The target is the LytTR-type DNA-binding domain of LytR, a transcriptional regulatory protein from Staphylococcus aureus.

Target sequence: LPVEIDDKIHMLKQQNIIGIGTHNGITTIHTTNHKYETTEPLNRYEKRLNPTYFIRIHRSYIINTKHIKEVQQWFNYTYMVILTNGVKMQVGRSFMKDFKASIGL

The starting design is a 70-residue minibinder: SALKILLARFGPLMTPEEMQEAEQAEAAGLPAFQDFAAKLFERVMDSGKFPPDEVFRTFRKAMELMAAQQ

Predicted starting complex, target first:
Amino acid sequence: LPVEIDDKIHMLKQQNIIGIGTHNGITTIHTTNHKYETTEPLNRYEKRLNPTYFIRIHRSYIINTKHIKEVQQWFNYTYMVILTNGVKMQVGRSFMKDFKASIGL
Amino acid sequence: SALKILLARFGPLMTPEEMQEAEQAEAAGLPAFQDFAAKLFERVMDSGKFPPDEVFRTFRKAMELMAAQQ
């Protein structure tokens, strides 16, 4: 997965990507070693990631299903996903059906 | 109260209209308060002004208190 930051292109191995979140125009890519911040929109990465392992769970979040540590109930009948690096991400209400199907709930 | 927990941390992001909506939702009960809290949670997370773990912890505490008052 190529990620351009400050005129450098970082070639990230998808297996090392834990999750991707976007807030305030900044997209953070969490990996096993480092986190990368870009201004590219989340849907750009969604199109390039292997859909067997990566799922969109929120308008702001993509996760690697191989890096889910725990799933907890969240308010309003949704879930909070805890990733292997400790990062927490909410499953959006409109994403719940597809999320459950993806992880076998 | 559950609303006071959210106001202590996130009150500066709320308009007077949101304050009135929040008070009405708390008085109406858990389903209405959950709907309000879900909207506020999205705004607070999108603002980028608070550590995500703090936001999750604060909202969890408020919802647990609200549920306990049922």

The site spans several target strands and nearby loops. It offers the hydrophobic side chains of Trp74, Phe75 and Met80 alongside polar His23, Asn76 and Gln90 and positively charged Arg59 and Lys88. The binder meets it with helices 3 and 4. All structures and binding outcomes here are computed, not measured.

## Trial 1: Met45Leu

Problem: Is Met45Leu, in binder helix 3, expected to weaken binding relative to the starting design?

Solution: No, predicted binding is about the same. Methionine rests against target His23 and shares a backbone hydrogen bond with it. Leucine keeps only the bond, so that packing seems dispensable. The starting design stays.

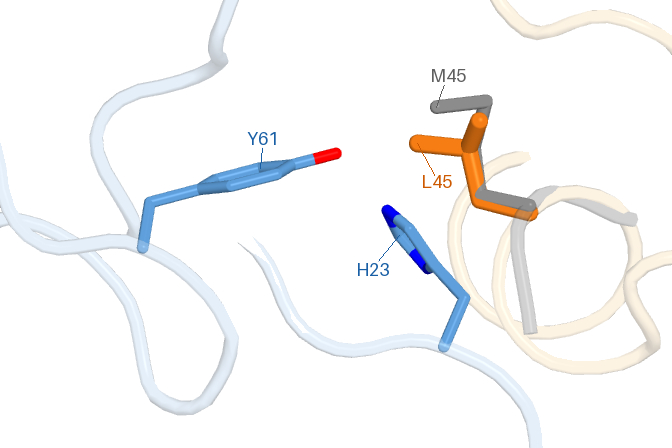
Met45Leu, with the old side chain gray, the new one orange, and target His23 and Tyr61 blue. These views use one predicted model apiece and draw its polar contacts as dashes; the text counts only contacts that most of the models share.

## Trial 2: Arg60Gln

Problem: Is Arg60Gln, in helix 4, a favourable mutation?

Solution: Yes, it is predicted to be slightly favourable, and it is carried forward. Both residues lie against target Trp74, but the hydrogen bond moves from target Gln72 to Lys88. Removing a positive charge beside that lysine may outweigh losses elsewhere, including the salt bridge from binder Glu42 to target Arg59.

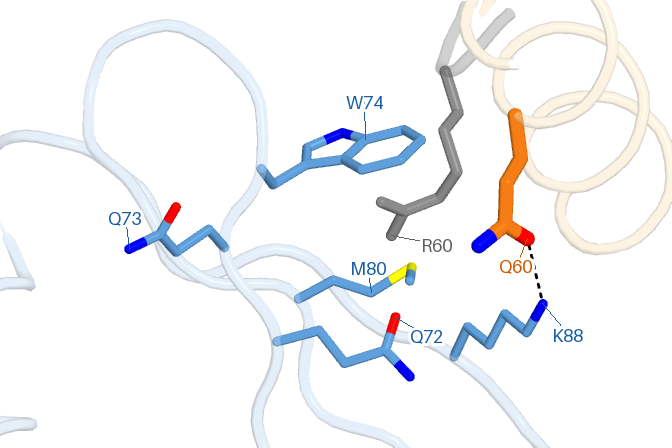
Arg60Gln with target Gln72, Trp74 and Lys88.

## Trial 3: Gln60Asp

Problem: What is the verdict on Gln60Asp?

Solution: Neutral, with predicted binding unchanged, so Gln60 stays. Aspartate still touches target Trp74 but loses the hydrogen bond to Lys88, while binder Glu42 regains one to target His58. Shedding arginine may matter more here than making a particular bond.

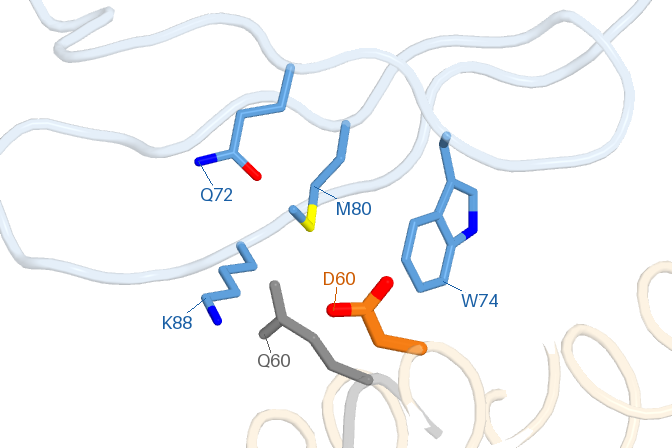
Gln60Asp with target Trp74 and Lys88.

## Trial 4: Phe50Tyr

Problem: Should Phe50Tyr, in the loop between helices 3 and 4, be avoided?

Solution: Not necessarily; it is neutral in the prediction, and is not kept. Phenylalanine has no consistent target contact at this stage, whereas tyrosine makes a backbone hydrogen bond to target His23. Gains may be offset as binder Phe59 loses contact with target Trp74.

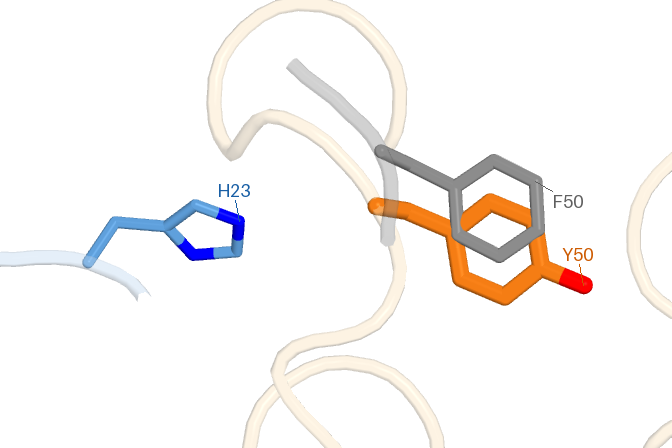
Phe50Tyr with target His23.

## Trial 5: Ala38Gly

Problem: Is Ala38Gly, in helix 3, predicted to bind more tightly than the best design so far?

Solution: Yes, modelled binding is tighter, and Gly38 joins Gln60. Alanine's contact with target Phe75 gives way to a backbone hydrogen bond with Asn76. Binder Gln34 now reaches target Phe75, and binder Glu42 bonds to target Gln90. Losing the methyl group may let the helix settle closer.

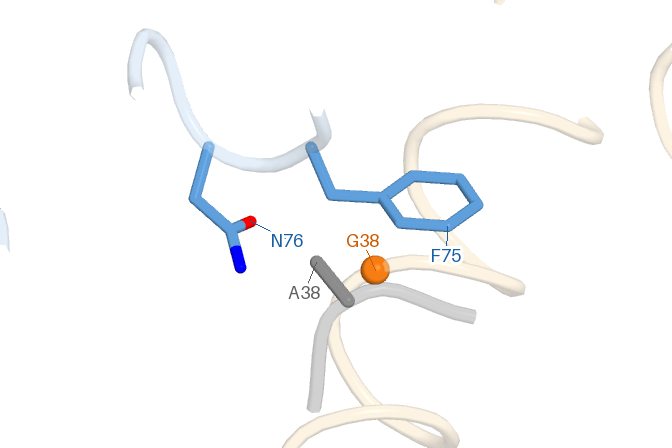
Ala38Gly with target Phe75 and Asn76.

## Trial 6: Gly38Trp

Problem: True or false: with Gly38Trp, predicted binding falls below that of the best design so far.

Solution: False; it is predicted to bind about as well, and Gly38 stays. The binder shifts, and tryptophan trades the backbone hydrogen bond for packing against target Phe75, Asn76, Thr78, Gln90 and Arg93. Binder Asp35 gains a salt bridge to that arginine. Bulk here seems tolerable in a different arrangement.

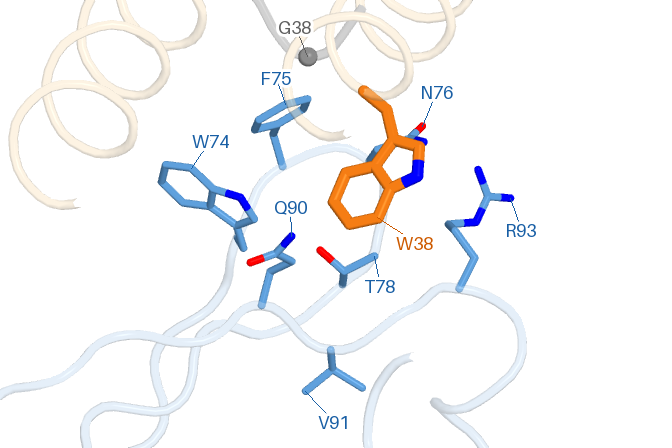
Gly38Trp with target Phe75, Asn76, Thr78, Gln90 and Arg93.

## Trial 7: Gln34Leu

Problem: Should we expect Gln34Leu, in helix 3, to bind worse than the best design so far?

Solution: No, computed binding is much the same, and Gln34 stays. Either side chain leans on target Phe75, so a more hydrophobic residue brings no evident benefit.

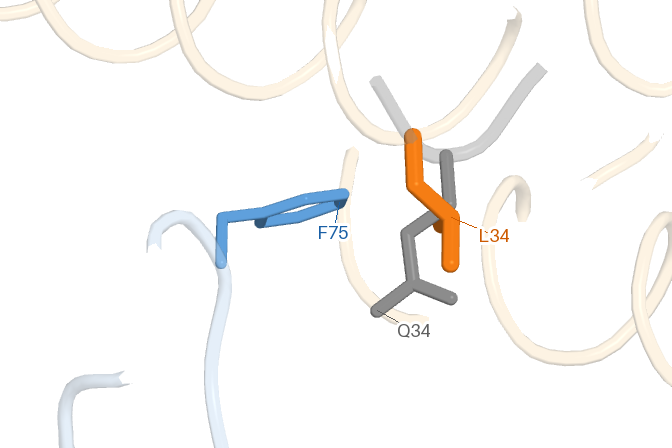
Gln34Leu with target Phe75.

## Trial 8: Phe56Glu

Problem: Is Phe56Glu, in helix 4, a favourable change?

Solution: No, it is predicted to be strongly unfavourable. Phenylalanine nestles among target Trp74, Met80, Lys88, Met89 and Gln90. With glutamate, the binder cannot be placed reliably, probably because a charged group replaces a ring in largely hydrophobic surroundings.

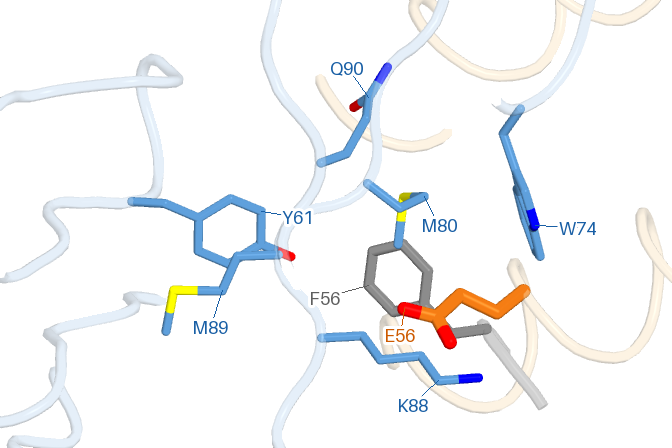
Phe56Glu with target Trp74, Met80, Lys88 and Met89.

## Trial 9: Gly38Asp

Problem: What is the verdict on Gly38Asp?

Solution: Unfavourable, with far weaker predicted binding. Glycine makes a backbone hydrogen bond to target Asn76, whereas the aspartate variant finds no dependable arrangement on the target. A carboxylate may be costly to strip of water at such close quarters.

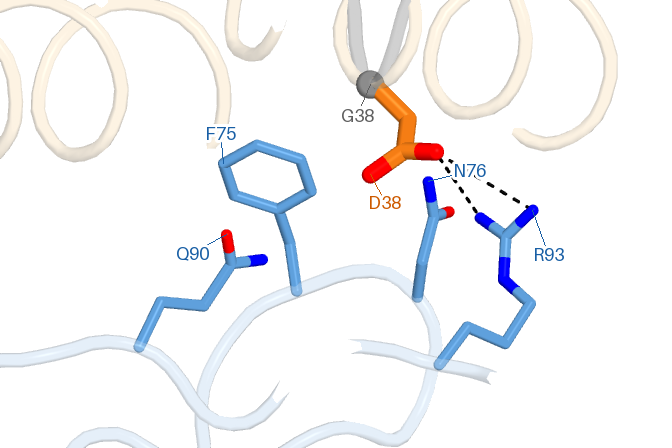
Gly38Asp, with the old binder overlaid on the new pose, beside target Phe75, Asn76, Gln90 and Arg93.

## Trial 10: Met63Asn

Problem: Should Met63Asn, in helix 4, be avoided?

Solution: No, it boosts predicted binding, and Asn63 is carried forward with Gly38 and Gln60. Both side chains touch target Phe75, and binder Phe41 loses its contact with that ring. The contacts do not explain the gain.

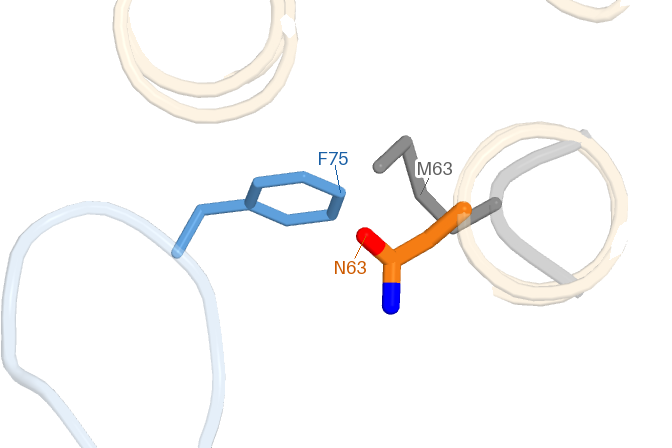
Met63Asn with target Phe75.

## Trial 11: Gly38Asp with Asn63

Problem: With binder Asn63 in place, is Gly38Asp expected to tighten binding?

Solution: No; predicted binding is again far weaker. The binder shifts, and aspartate forms a hydrogen bond with target Gln90 and a salt bridge with Arg93. However, the backbone bonds from binder positions 38 and 50 to target Asn76 and His23 disappear. The new polar pairs apparently cannot make up for the disruption.

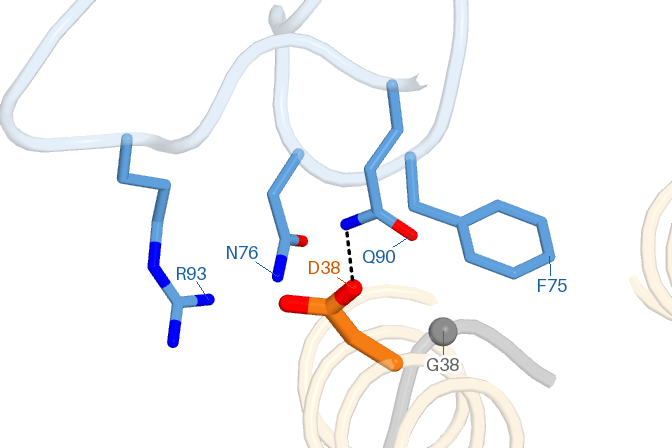
Gly38Asp with target Asn76, Gln90 and Arg93.

## Trial 12: Asn63Arg

Problem: True or false: Asn63Arg is expected to bind less well than the best design so far.

Solution: Probably true, though the predicted loss is uncertain; Asn63 stays. Arginine keeps the contact with target Phai75's ring, adds contacts with Gln73 and Trp74, and bonds to the Gln73 backbone. Holding a long, charged side chain in place may cost more than these return.

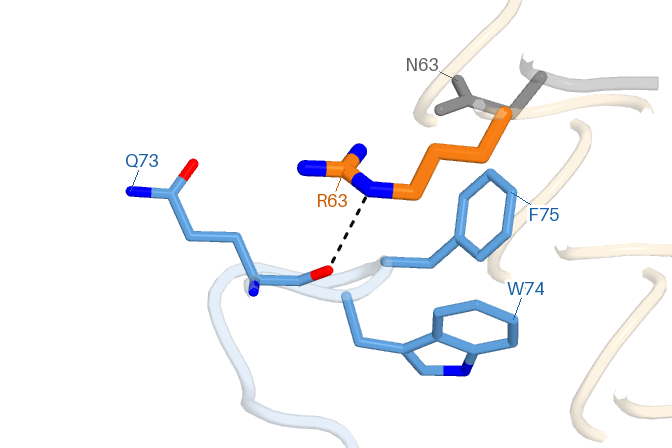
Asn63Arg with target Gln73, Trp74 and Phe75.

## Trial 13: Ala37Met

Problem: Is Ala37Met, in helix 3, expected to weaken binding?

Solution: Yes, modelled binding is far worse. Methionine touches target Phe75 just as alanine does, and contacts are gained elsewhere, so the contacts leave the drop unexplained. Crowding by the longer side chain is one possibility.

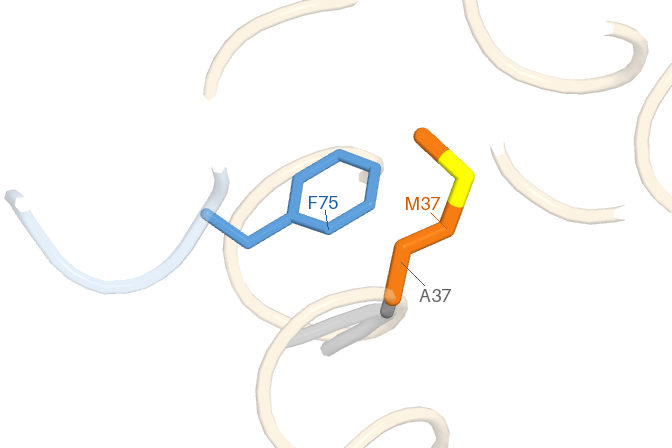
Ala37Met with target Phe75.

## Trial 14: Pro52Trp

Problem: Is Pro52Trp, at the start of helix 4, favourable?

Solution: No, the prediction is strongly unfavourable. Proline sits against target His23, while tryptophan reaches Gly21, Tyr61 and Met89 and bonds to the Lys88 backbone. Binder Gly38 and Phe50 lose their backbone bonds to the target. Although others form, the large ring may disturb how the binder sits.

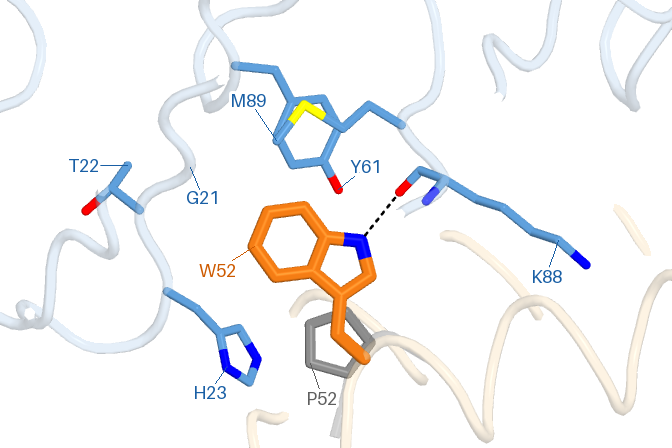
Pro52Trp with target Gly21, His23, Tyr61, Lys88 and Met89.

## Trial 15: Phe50Thr

Problem: What is the verdict on Phe50Thr?

Solution: Neutral. Computed binding is unchanged, and Phe50 stays. Phenylalanine by now has a backbone hydrogen bond to target His23, which threonine only grazes. A new backbone bond between binder Gly48 and target Asn24 may compensate.

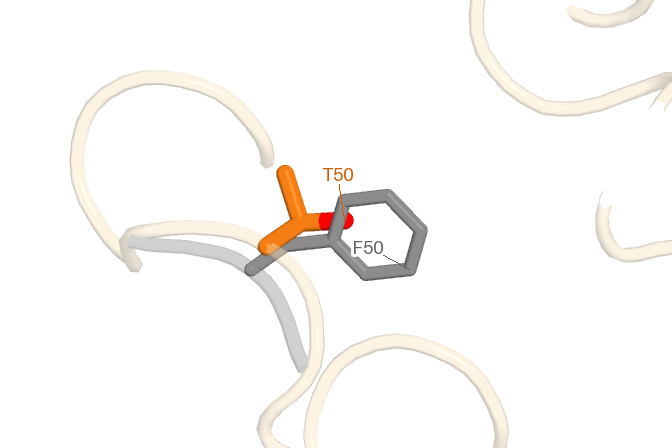
Phe50Thr, with no target residue near enough to be drawn.

## Trial 16: Pro52Thr

Problem: Should Pro52Thr be avoided?

Solution: Not necessarily; it is predicted to be neutral, and Pro52 stays. Threonine preserves proline's contact with target His23 while hydrogen bonds change elsewhere. Set beside tryptophan, this suggests that compact size matters more than proline's ring.

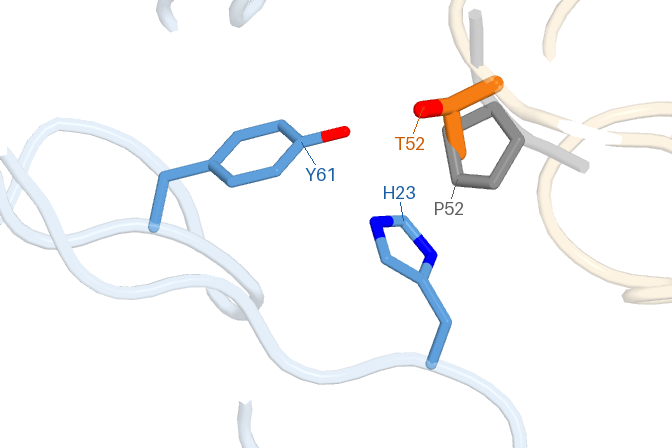
Pro52Thr with target His23 and Tyr61.

## Trial 17: Phe56Trp

Problem: Is Phe56Trp predicted to bind more tightly than the best design so far?

Solution: No; modelled binding is far weaker. Tryptophan meets the same target residues as phenylalanine, but binder Gly38, Glu42 and Phe50 lose their hydrogen bonds to target Asn76, Gln90 and His23. Despite some new contacts, the larger ring seems to fit at the expense of the wider interface.

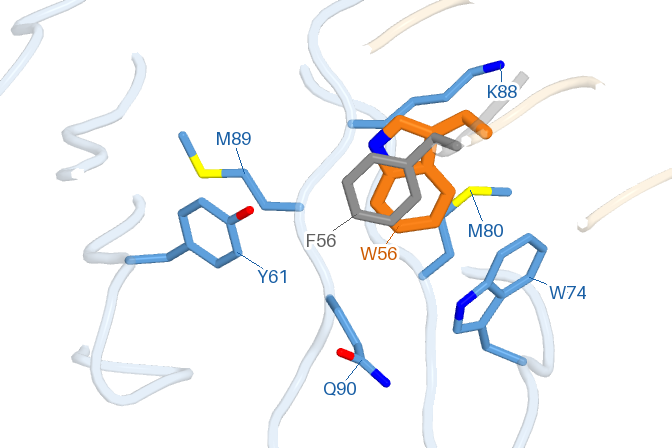
Phe56Trp with target Trp74, Met80, Met89 and Gln90.

## Trial 18: Phe56Lys

Problem: True or false: with Phe56Lys, predicted binding falls below that of the best design so far.

Solution: True, it is predicted to bind far less well, and no reliable complex emerges. Lysine probably cannot reproduce the ring's packing against target Trp74 and Met80, and it would bring a positive charge near target Lys88.

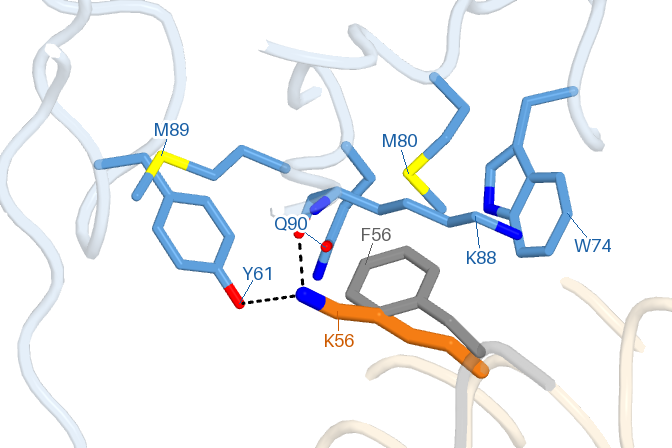
Phe56Lys with target Trp74, Met80 and Lys88.

## Trial 19: Asn63Ile

Problem: Should we expect Asn63Ile to bind worse than the best design so far?

Solution: Yes, predicted binding is worse, and Asn63 stays. Isoleucine still touches target Phe75, but binder Gln34 leaves that ring as binder Phe41 returns to it, and binder Gly38 loses its bond to target Asn76. The branched, hydrophobic side chain may alter how helix 3 meets this patch.

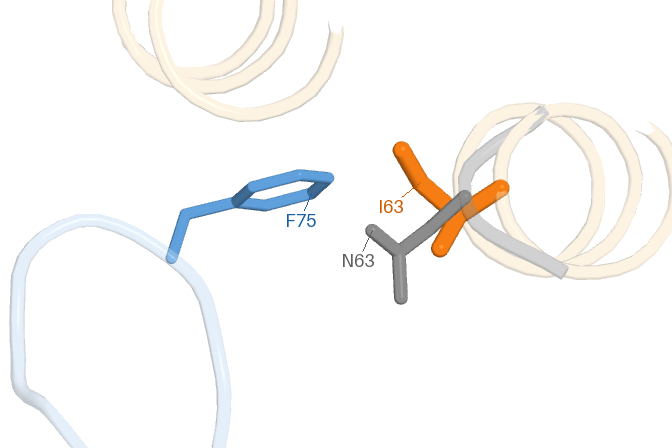
Asn63Ile with target Phe75.

## What this target wants from a binder

The best design overall carries Ala38Gly, Arg60Gln and Met63Asn. It is predicted to bind far better than the starting design, with a confidently modelled interface.

Final sequence: SALKILLARFGPLMTPEEMQEAEQAEAAGLPAFQDFAGKLFERVMDSGKFPPDEVFRTFQKANELMAAQQ

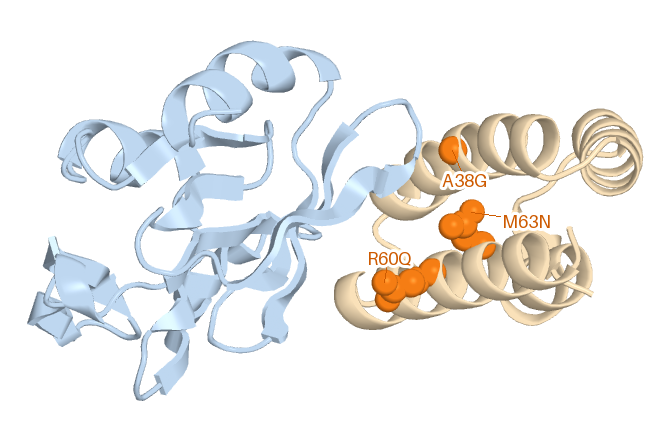
The final complex, with the target pale blue, the binder pale orange and the side chains that differ from the start as orange spheres.

The predictions favour an aromatic centre, with binder Phe56 set among target Trp74, Met80, Lys88, Met89 and Gln90. Binder Phe41 and Phe59 also rest on target Trp74, while binder Glu42 and Asp46 pair with target Gln90 and Arg59, though no trial tests these supporting positions.

Around that centre, they favour small binder residues near target Phe75 and Asn76: alanine at 37, asparagine at 63 and glycine at 38, where tryptophan is also tolerated if the binder shifts. Glutamine or aspartate suits position 60, and proline or threonine suits 52. Positions 34, 45 and 50 accept the replacements tried.

The predictions argue against a charge or a larger ring at 56, aspartate at 38, methionine at 37, tryptophan at 52, and isoleucine or probably arginine at 63. Several of these add contacts yet fare worse, so the favoured side chain is one that fits its place while leaving the rest of the binder well seated.